# An antibody Fv against an ArnR1-like winged helix-turn-helix domain

The target is an ArnR1-like winged helix-turn-helix domain-containing protein from a Thermoproteota archaeon, possibly a single domain of it.

Target sequence: MYALSTRSKRTRYEVYADLLNTIRMEGGCTITRASYGARIPVDRANRFLHELIRVGLVRVEEKDGSRIYKVTIRGIEFLELFSRLKKLLGEPLGYMER

Starting Fv: VH: EVQLQQSGAELVKPGASVKLSCTASGFSIRFHAMHWVKQRPEQGLEWIGRIYPGDGDTKYDPKFQGKATITADTSSNTAYLQLSSLTSEDTAVYYCARGYPLDYWGQGTTLTVSS VL: DIVLTQSQKFMSTSVGDRVSVTCKASQNVNFFLAWYQQKPGQSPKALIYSASSRYSGVPDRFTGSGSGTDFTLTISNVQSEDLAEYFCQQDLSTPFTFGGGTKLEIK

Computed backbone of the complex, before any changes:
Amino acid sequence: MYALSTRSKRTRYEVYADLLNTIRMEGGCTITRASYGARIPVDRANRFLHELIRVGLVRVEEKDGSRIYKVTIRGIEFLELFSRLKKLLGEPLGYMER
Amino acid sequence: EVQLQQSGAELVKPGASVKLSCTASGFSIRFHAMHWVKQRPEQGLEWIGRIYPGDGDTKYDPKFQGKATITADTSSNTAYLQLSSLTSEDTAVYYCARGYPLDYWGQGTTLTVSS
Amino acid sequence: DIVLTQSQKFMSTSVGDRVSVTCKASQNVNFFLAWYQQKPGQSPKALIYSASSRYSGVPDRFTGSGSGTDFTLTISNVQSEDLAEYFCQQDLSTPFTFGGGTKLEIK
Repeated sequence: MYALSTRSKRTRYEVYADLLNTIRMEGGCTITRASYGARIPVDRANRFLHELIRVGLVRVEEKDGSRIYKVTIRGIEFLELFSRLKKLLGEPLGYMER
Repeated sequence: EVQLQQSGAELVKPGASVKLSCTASGFSIRFHAMHWVKQRPEQGLEWIGRIYPGDGDTKYDPKFQGKATITADTSSNTAYLQLSSLTSEDTAVYYCARGYPLDYWGQGTTLTVSS
Repeated sequence: DIVLTQSQKFMSTSVGDRVSVTCKASQNVNFFLAWYQQKPGQSPKALIYSASSRYSGVPDRFTGSGSGTDFTLTISNVQSEDLAEYFCQQDLSTPFTFGGGTKLEIK
């Protein structure tokens, strides 16, 4: 990929990485903040987050009328592995697009 | 395949304690929330609480604070519900479930508290 | 606590019909609303999460809709195996709460 661009269709794993990085950098965040940071509609963010929770990369914390998503240690491992994979392939990371 | 296998039915006397178990297969509980839910015919489904076994963090419905203790053992892939000072109000079916939302449920454990 | 009200406790329908089960929350739960099916003698089974998303293996005749306080589970082309009790549940905030249930009878 010549440039880090939001115009390219991302793979599922690139979207996962973008969500995980958004949540990690916020120290935990709401679905709305995760959706904005990953540049996907809230309904799609919710479906991706449900899968990340199902496989144990994200956990949920419940606070006074709020649902806060947090990255697990396994989610950090995913980001590290994904970064190494992109480096081996000579590809930029998807999150670097913004 | 994800499965939650619960311990067998219990018949206990008032004032006693009981510990119910929920053994997971097909996934590691270390990376998930594990929940407990009480069901009685007239009171429906009541959420008791949950644990994240990876760090031991728990939350309870205030109604069950002091009544219920949720623990887990990641090495045996098992979550537990301990109920203390049993009364007839504790007679119910108890389910474990994986969150969020509660996507897989155990088969339930019937607890009967009778003199 | 967020109270979920399922105003109809019993509903009767026929195979091939369309039926709607309603759930009203006492306060805004956004889309953090799930639906469960409990067949006689069985544990609950997850149908819908996030108001409208079906779990894998759930037939597309089950449709969740709504947001905020008003939610609906619609079963189109009802089948005899849909005989069950249906519960809504909010997972926005603890304690998580369930609706009182709607028993669907198939004629």

The site spans helical residues, including Ile31, Asn46, His50, Arg54 and Arg74, and strands carrying Arg59, Val60, Glu62 and Arg67. Target residues have no prefix, while H: and L: mark the antibody's heavy and light chains, each numbered sequentially. All structures and binding effects described here are predictions, and none has been measured. Each round modifies the parent sequence, the best design so far.

## The strand edge and the CDR1 loops

Round 1 puts lysine in place of H:Tyr52, threonine in place of H:Lys59 and glutamate in place of L:Asp91. In the parent, the tyrosine lies against target Arg59 and hydrogen-bonds to the Val60 backbone, the lysine bonds to the Glu62 backbone, and the aspartate forms a salt bridge with Arg67. The variant ranks far lower and is dropped. It has no reliable pose. A lysine beside Arg59 may be repelled, but any of the substitutions could be responsible.

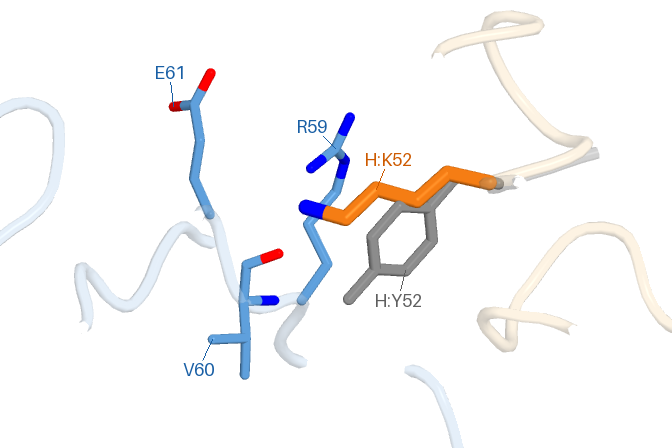
Lysine in place of H:Tyr52 near Arg59, Val60 and Glu61, overlaid on the parent's pose, with the old side chain gray, the new one orange and target residues blue. Here and below, any dashes link polar atoms that lie close in one sampled model; some don't hold up in repeat predictions, and the text doesn't count them.

Round 2 places tyrosine at H:Phe31, which touches Gly56 and Arg74, leucine at H:His32, which touches Arg54, and tryptophan at L:Phe32, which touches Arg67. The modelled interface improves, and this becomes the parent sequence. The heavy-chain positions keep their partners, and the tryptophan also reaches Ile31, although L:Phe31 leaves Asn46 and L:Asp91 loses its backbone hydrogen bond to Arg67. The larger ring may cover more surface, but the credit cannot be divided.

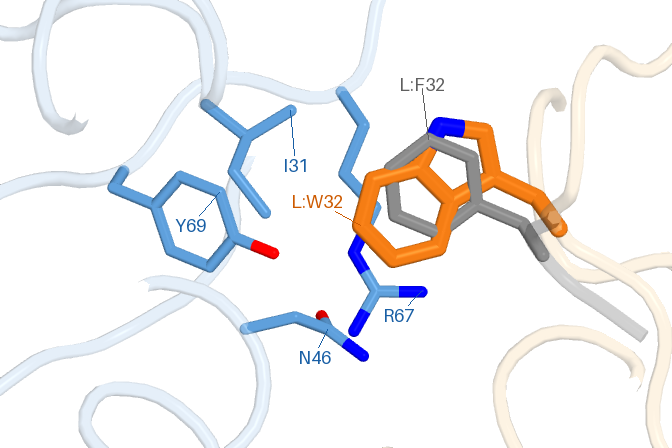
Tryptophan in place of L:Phe32, with Ile31, Asn46, Arg67 and Tyr69.

Round 3 restores histidine in place of H:Leu32, beside Arg54, and puts serine in place of H:Tyr104, which only grazes that arginine. Predicted affinity is higher, and both are kept. The histidine contacts Arg54 and Val55 and hydrogen-bonds to the Ile53 backbone, which a leucine side chain cannot do. That bond may explain the gain, though the serine could help indirectly without any steady target contact. Elsewhere, H:Asp103 loses a salt bridge to Arg54.

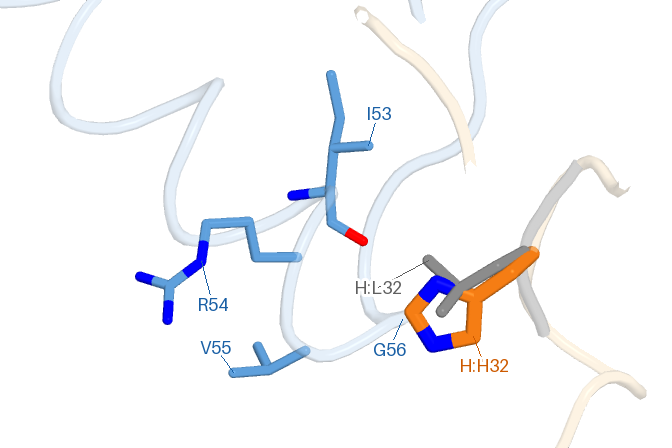
Histidine in place of H:Leu32, with Ile53, Arg54, Val55 and Gly56.

Round 4 tries phenylalanine in place of H:Tyr52, the CDR-H2 residue against Arg59 and the Val60 backbone. This ranks worse, so tyrosine stays. The ring still meets Arg59, but the hydrogen bond disappears with the hydroxyl, suggesting that this polar link to the strand matters.

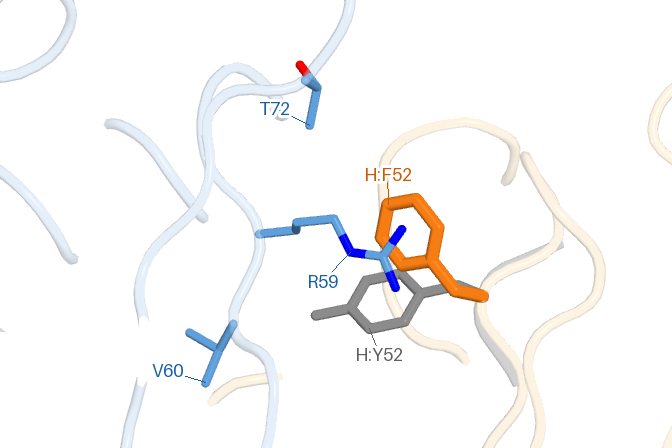
Phenylalanine in place of H:Tyr52, with Arg59, Val60 and Thr72.

## Around Glu62 and Arg67

Round 5 introduces lysine in place of L:Phe96, a CDR-L3 residue resting against Glu62. The substitution is predicted to be advantageous and is carried forward. Lysine keeps the contact and adds a salt bridge, while L:Leu92 loses touch with Gly65. A positive partner probably suits the carboxylate better than a nonpolar ring does.

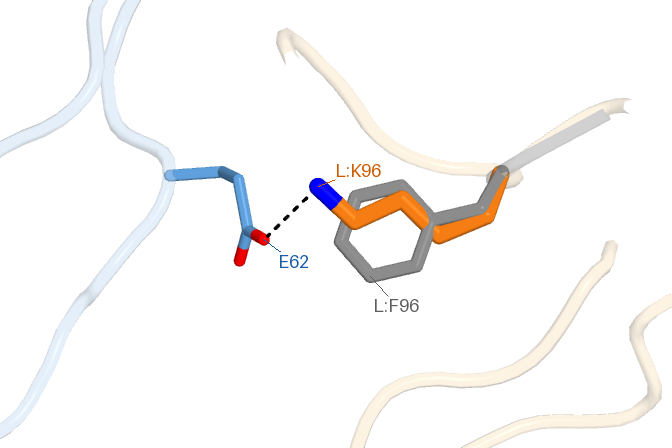
Lysine in place of L:Phe96, with Glu62.

Round 6 combines aspartate in place of H:Tyr31, which covers Gly56 and Arg74, with glutamine in place of L:Asp91, which lies near the like-charged Glu62 and holds Arg67 by a salt bridge and a regained backbone bond. The pair is predicted to be severely damaging and is discarded. No dependable pose emerges. Losing the ring or the salt bridge may outweigh any relief of repulsion from Glu62.

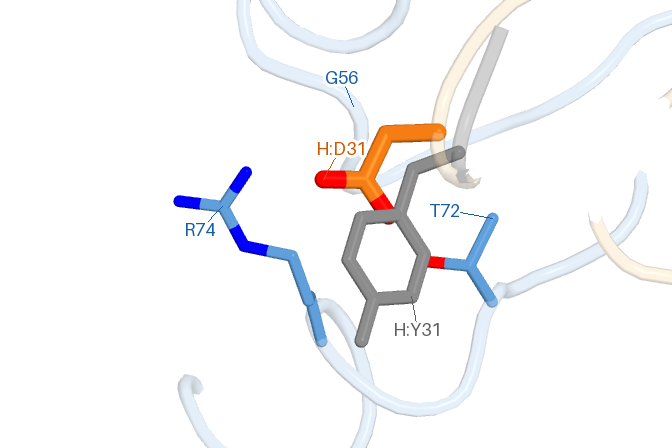
Aspartate in place of H:Tyr31, overlaid on the parent's pose, with Gly56, Thr72 and Arg74.

## The target's arginines and their neighbors

Round 7 puts glycine in place of H:Asp57, a salt-bridge partner of Arg59, and glutamine in place of H:Arg98, which brushes Arg54. The changes are predicted to be tolerated, ranking about level with the parent, which is retained. Neither new residue contacts the target steadily, but H:His32 gains Gly56 and H:Asp103 hydrogen-bonds to His50. These contacts may offset the lost bridge.

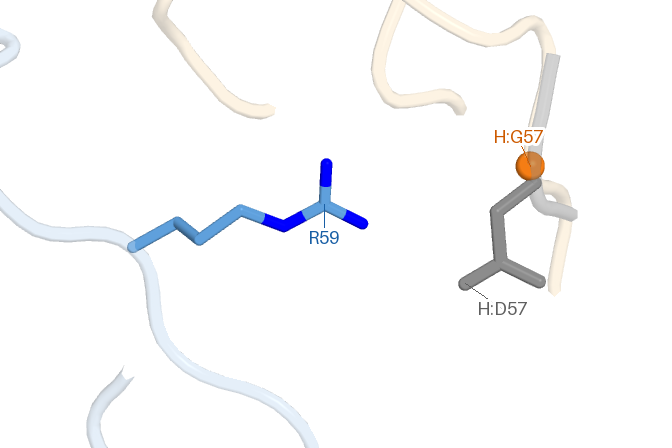
Glycine in place of H:Asp57, with Arg59.

Round 8 places tyrosine at H:Arg98, glutamine at L:Asp91 and alanine at L:Ser93. The arginine and serine only skim Arg54 and Glu62, respectively, while the aspartate pairs with Arg67. The variant ranks much worse and is set aside, with its pose uncertain. Every variant replacing L:Asp91, even with glutamate, has fared badly, which suggests a need for a short acidic side chain, although none changes it alone.

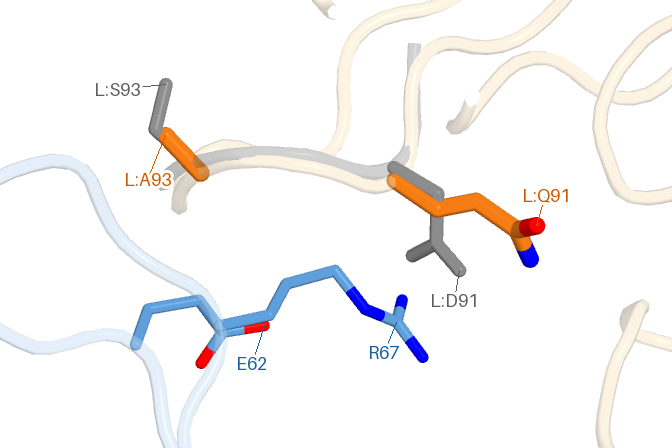
Glutamine in place of L:Asp91 and alanine in place of L:Ser93, overlaid on the parent's pose, with Glu62 and Arg67.

Round 9 tests serine in place of L:Trp32, which now spans Ile31, Asn46 and Arg67. Predicted affinity is lower, and tryptophan remains. Serine hardly reaches Arg67, and L:Phe31 loses Val42. H:Arg98 also sits close to the like-charged Arg54, while L:Tyr55 gains a hydrogen bond to His50. The broad indole seems to fill a space that serine leaves open.

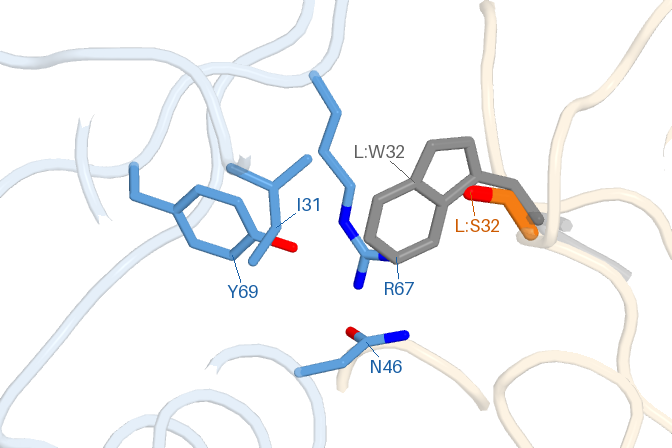
Serine in place of L:Trp32, with Ile31, Asn46, Arg67 and Tyr69.

Round 10 brings leucine in place of H:Tyr31, over Gly56 and Arg74, aspartate in place of H:Lys59, now only just touching Glu62, and lysine in place of L:Thr94, which rests against Glu62. The modelled interface deteriorates sharply, and the parent stands. Leucine retains only Arg74, the new lysine makes scant contact with Glu62, and the aspartate brings a negative charge near it. Repulsion and poorer packing may both contribute.

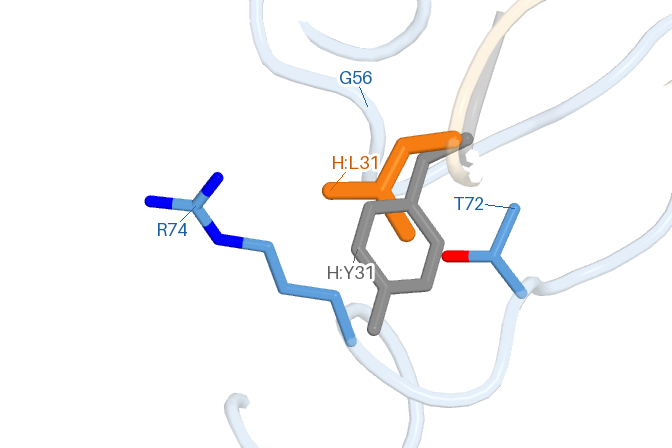
Leucine in place of H:Tyr31, with Gly56, Thr72 and Arg74.

## The His50 helix and the adjoining strands

Round 11 puts isoleucine in place of the framework residue L:Tyr49, asparagine in place of L:Ser50 and proline in place of L:Lys96. The originals lie against His50, hydrogen-bond to Asn46 and pair with Glu62, respectively. This ranks far lower and is not kept. The pose is unreliable. Proline cannot supply the salt bridge, but the changes facing the helix may matter too.

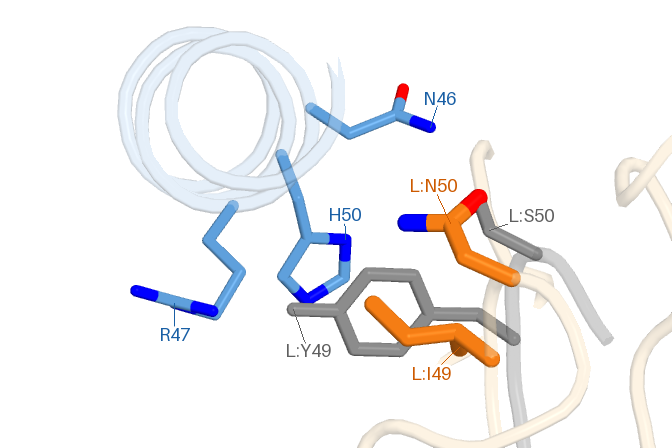
Isoleucine in place of L:Tyr49 and asparagine in place of L:Ser50, with Asn46, Arg47 and His50.

Round 12 places tryptophan at H:Tyr31, beside Gly56 and Arg74, aspartate at H:Tyr52, beside Arg59 and Val60, and isoleucine at H:Pro101, which grazes His50. Predicted affinity is much lower, leaving the parent unchanged. No trustworthy pose is available to explain this. Aspartate could attract Arg59, but probably cannot reproduce the tyrosine's reach to the Val60 backbone.

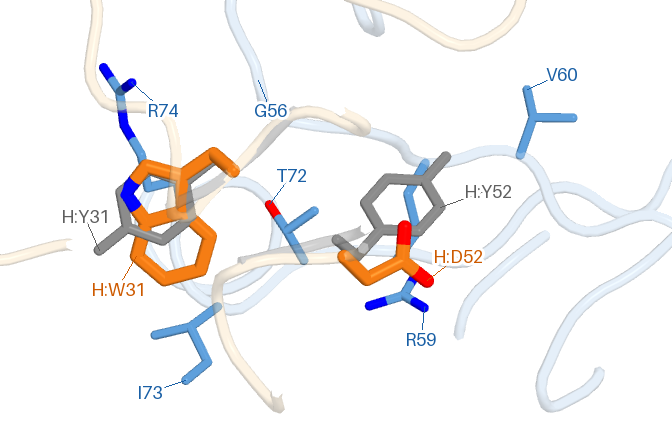
Tryptophan in place of H:Tyr31 and aspartate in place of H:Tyr52, overlaid on the parent's pose, with Gly56, Arg59, Val60, Thr72, Ile73 and Arg74.

Round 13 tries methionine in place of H:Asp57, the partner of Arg59. It is predicted to be damaging, so aspartate stays. Methionine only brushes Arg59 and Glu61. Since glycine was tolerated in round 7, the lost salt bridge may not be the whole cause: a long nonpolar chain may suit this charged patch poorly, or the accompanying glutamine may have compensated in that round.

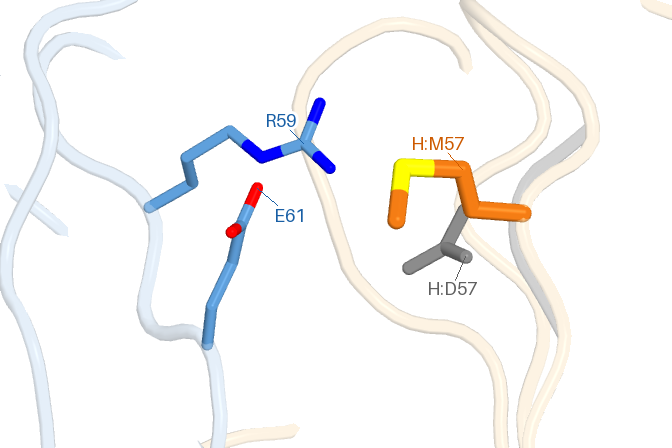
Methionine in place of H:Asp57, with Arg59 and Glu61.

Round 14 restores phenylalanine in place of H:Tyr31, against Gly56 and Arg74, and puts glutamine in place of L:Trp32, against Ile31, Asn46 and Arg67. The variant ranks far worse and is dropped. The Fv shifts: phenylalanine meets Leu81, glutamine grazes Arg24, and L:Thr94 and L:Lys96 leave Glu62. The starting design held the original site with this phenylalanine, so losing the light-chain ring is the likelier cause.

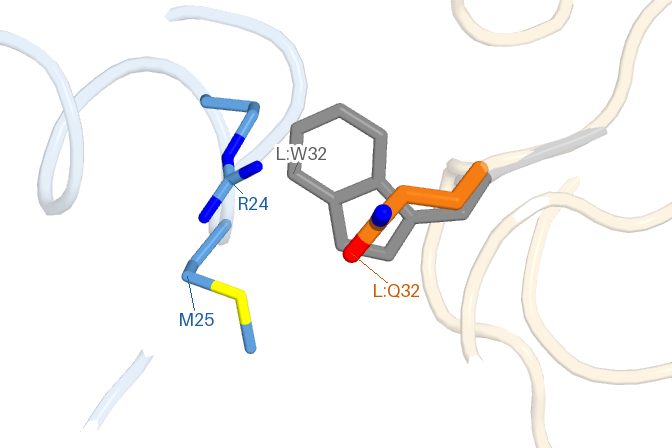
Glutamine in place of L:Trp32, with the parent laid onto the new pose, near Arg24 and Met25.

Round 15 puts arginine in place of H:Lys59 and serine in place of H:Pro101, which lightly touch Glu62 and His50, respectively. The modelled interface deteriorates markedly, and neither is adopted. Arginine bonds to the Glu62 backbone, serine still skims His50, and H:Tyr100 gains Arg67. However, H:Tyr100 loses its hydrogen bond to Glu62, L:Lys96 its packing against that residue, and L:Asp91 its salt bridge. A bulkier arginine or a looser CDR-H3 may disturb this network.

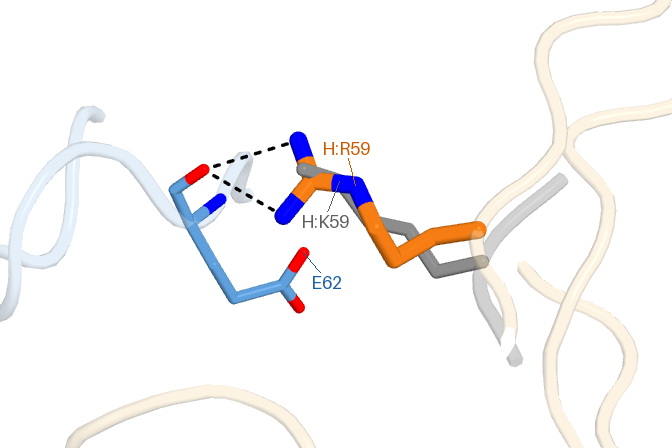
Arginine in place of H:Lys59, with Glu62.

## What the site asks of a binder

The best design comes from round 5. It ranks far higher than the start, has a confidently modelled interface, and differs by H:Tyr31, H:Ser104, L:Trp32 and L:Lys96.

Final Fv: VH: EVQLQQSGAELVKPGASVKLSCTASGFSIRYHAMHWVKQRPEQGLEWIGRIYPGDGDTKYDPKFQGKATITADTSSNTAYLQLSSLTSEDTAVYYCARGYPLDSWGQGTTLTVSS VL: DIVLTQSQKFMSTSVGDRVSVTCKASQNVNFWLAWYQQKPGQSPKALIYSASSRYSGVPDRFTGSGSGTDFTLTISNVQSEDLAEYFCQQDLSTPKTFGGGTKLEIK

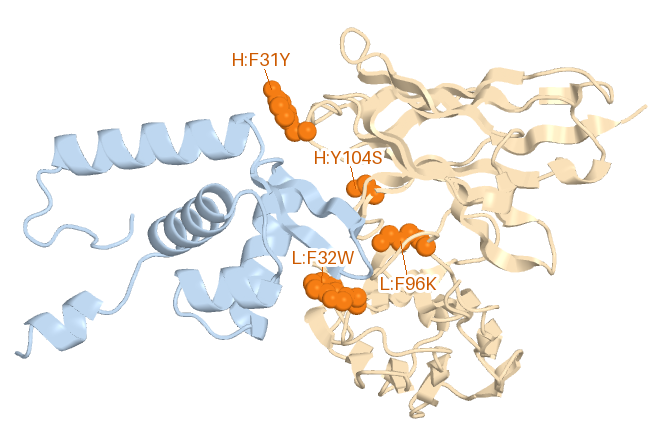
The whole final complex, with the target pale blue, the binder pale orange and side chains that differ from the start as orange spheres.

Single substitutions give the clearest guidance. The predictions favor a tyrosine at H:52 to bond with the Val60 backbone, a large aromatic at L:32 across Ile31, Asn46 and Arg67, a lysine at L:96 for Glu62, and aspartate over methionine at H:57 beside Arg59.

With less certainty, they favor aspartate at L:91 for Arg67, tyrosine at H:31 over Gly56 and Arg74, and histidine at H:32 for the Ile53 backbone. H:Asp55 at Arg59, H:Tyr100 at Glu62, L:Ser50 at Asn46, and L:Tyr49 and L:Tyr55 at His50 also carry the modelled interface, but none is tested alone.

The predictions argue against shrinking the aromatic contacts, removing the H:Tyr52 hydroxyl, adding negative charge near Glu62, or gaining a new contact at the expense of the network around Glu62 and Arg67.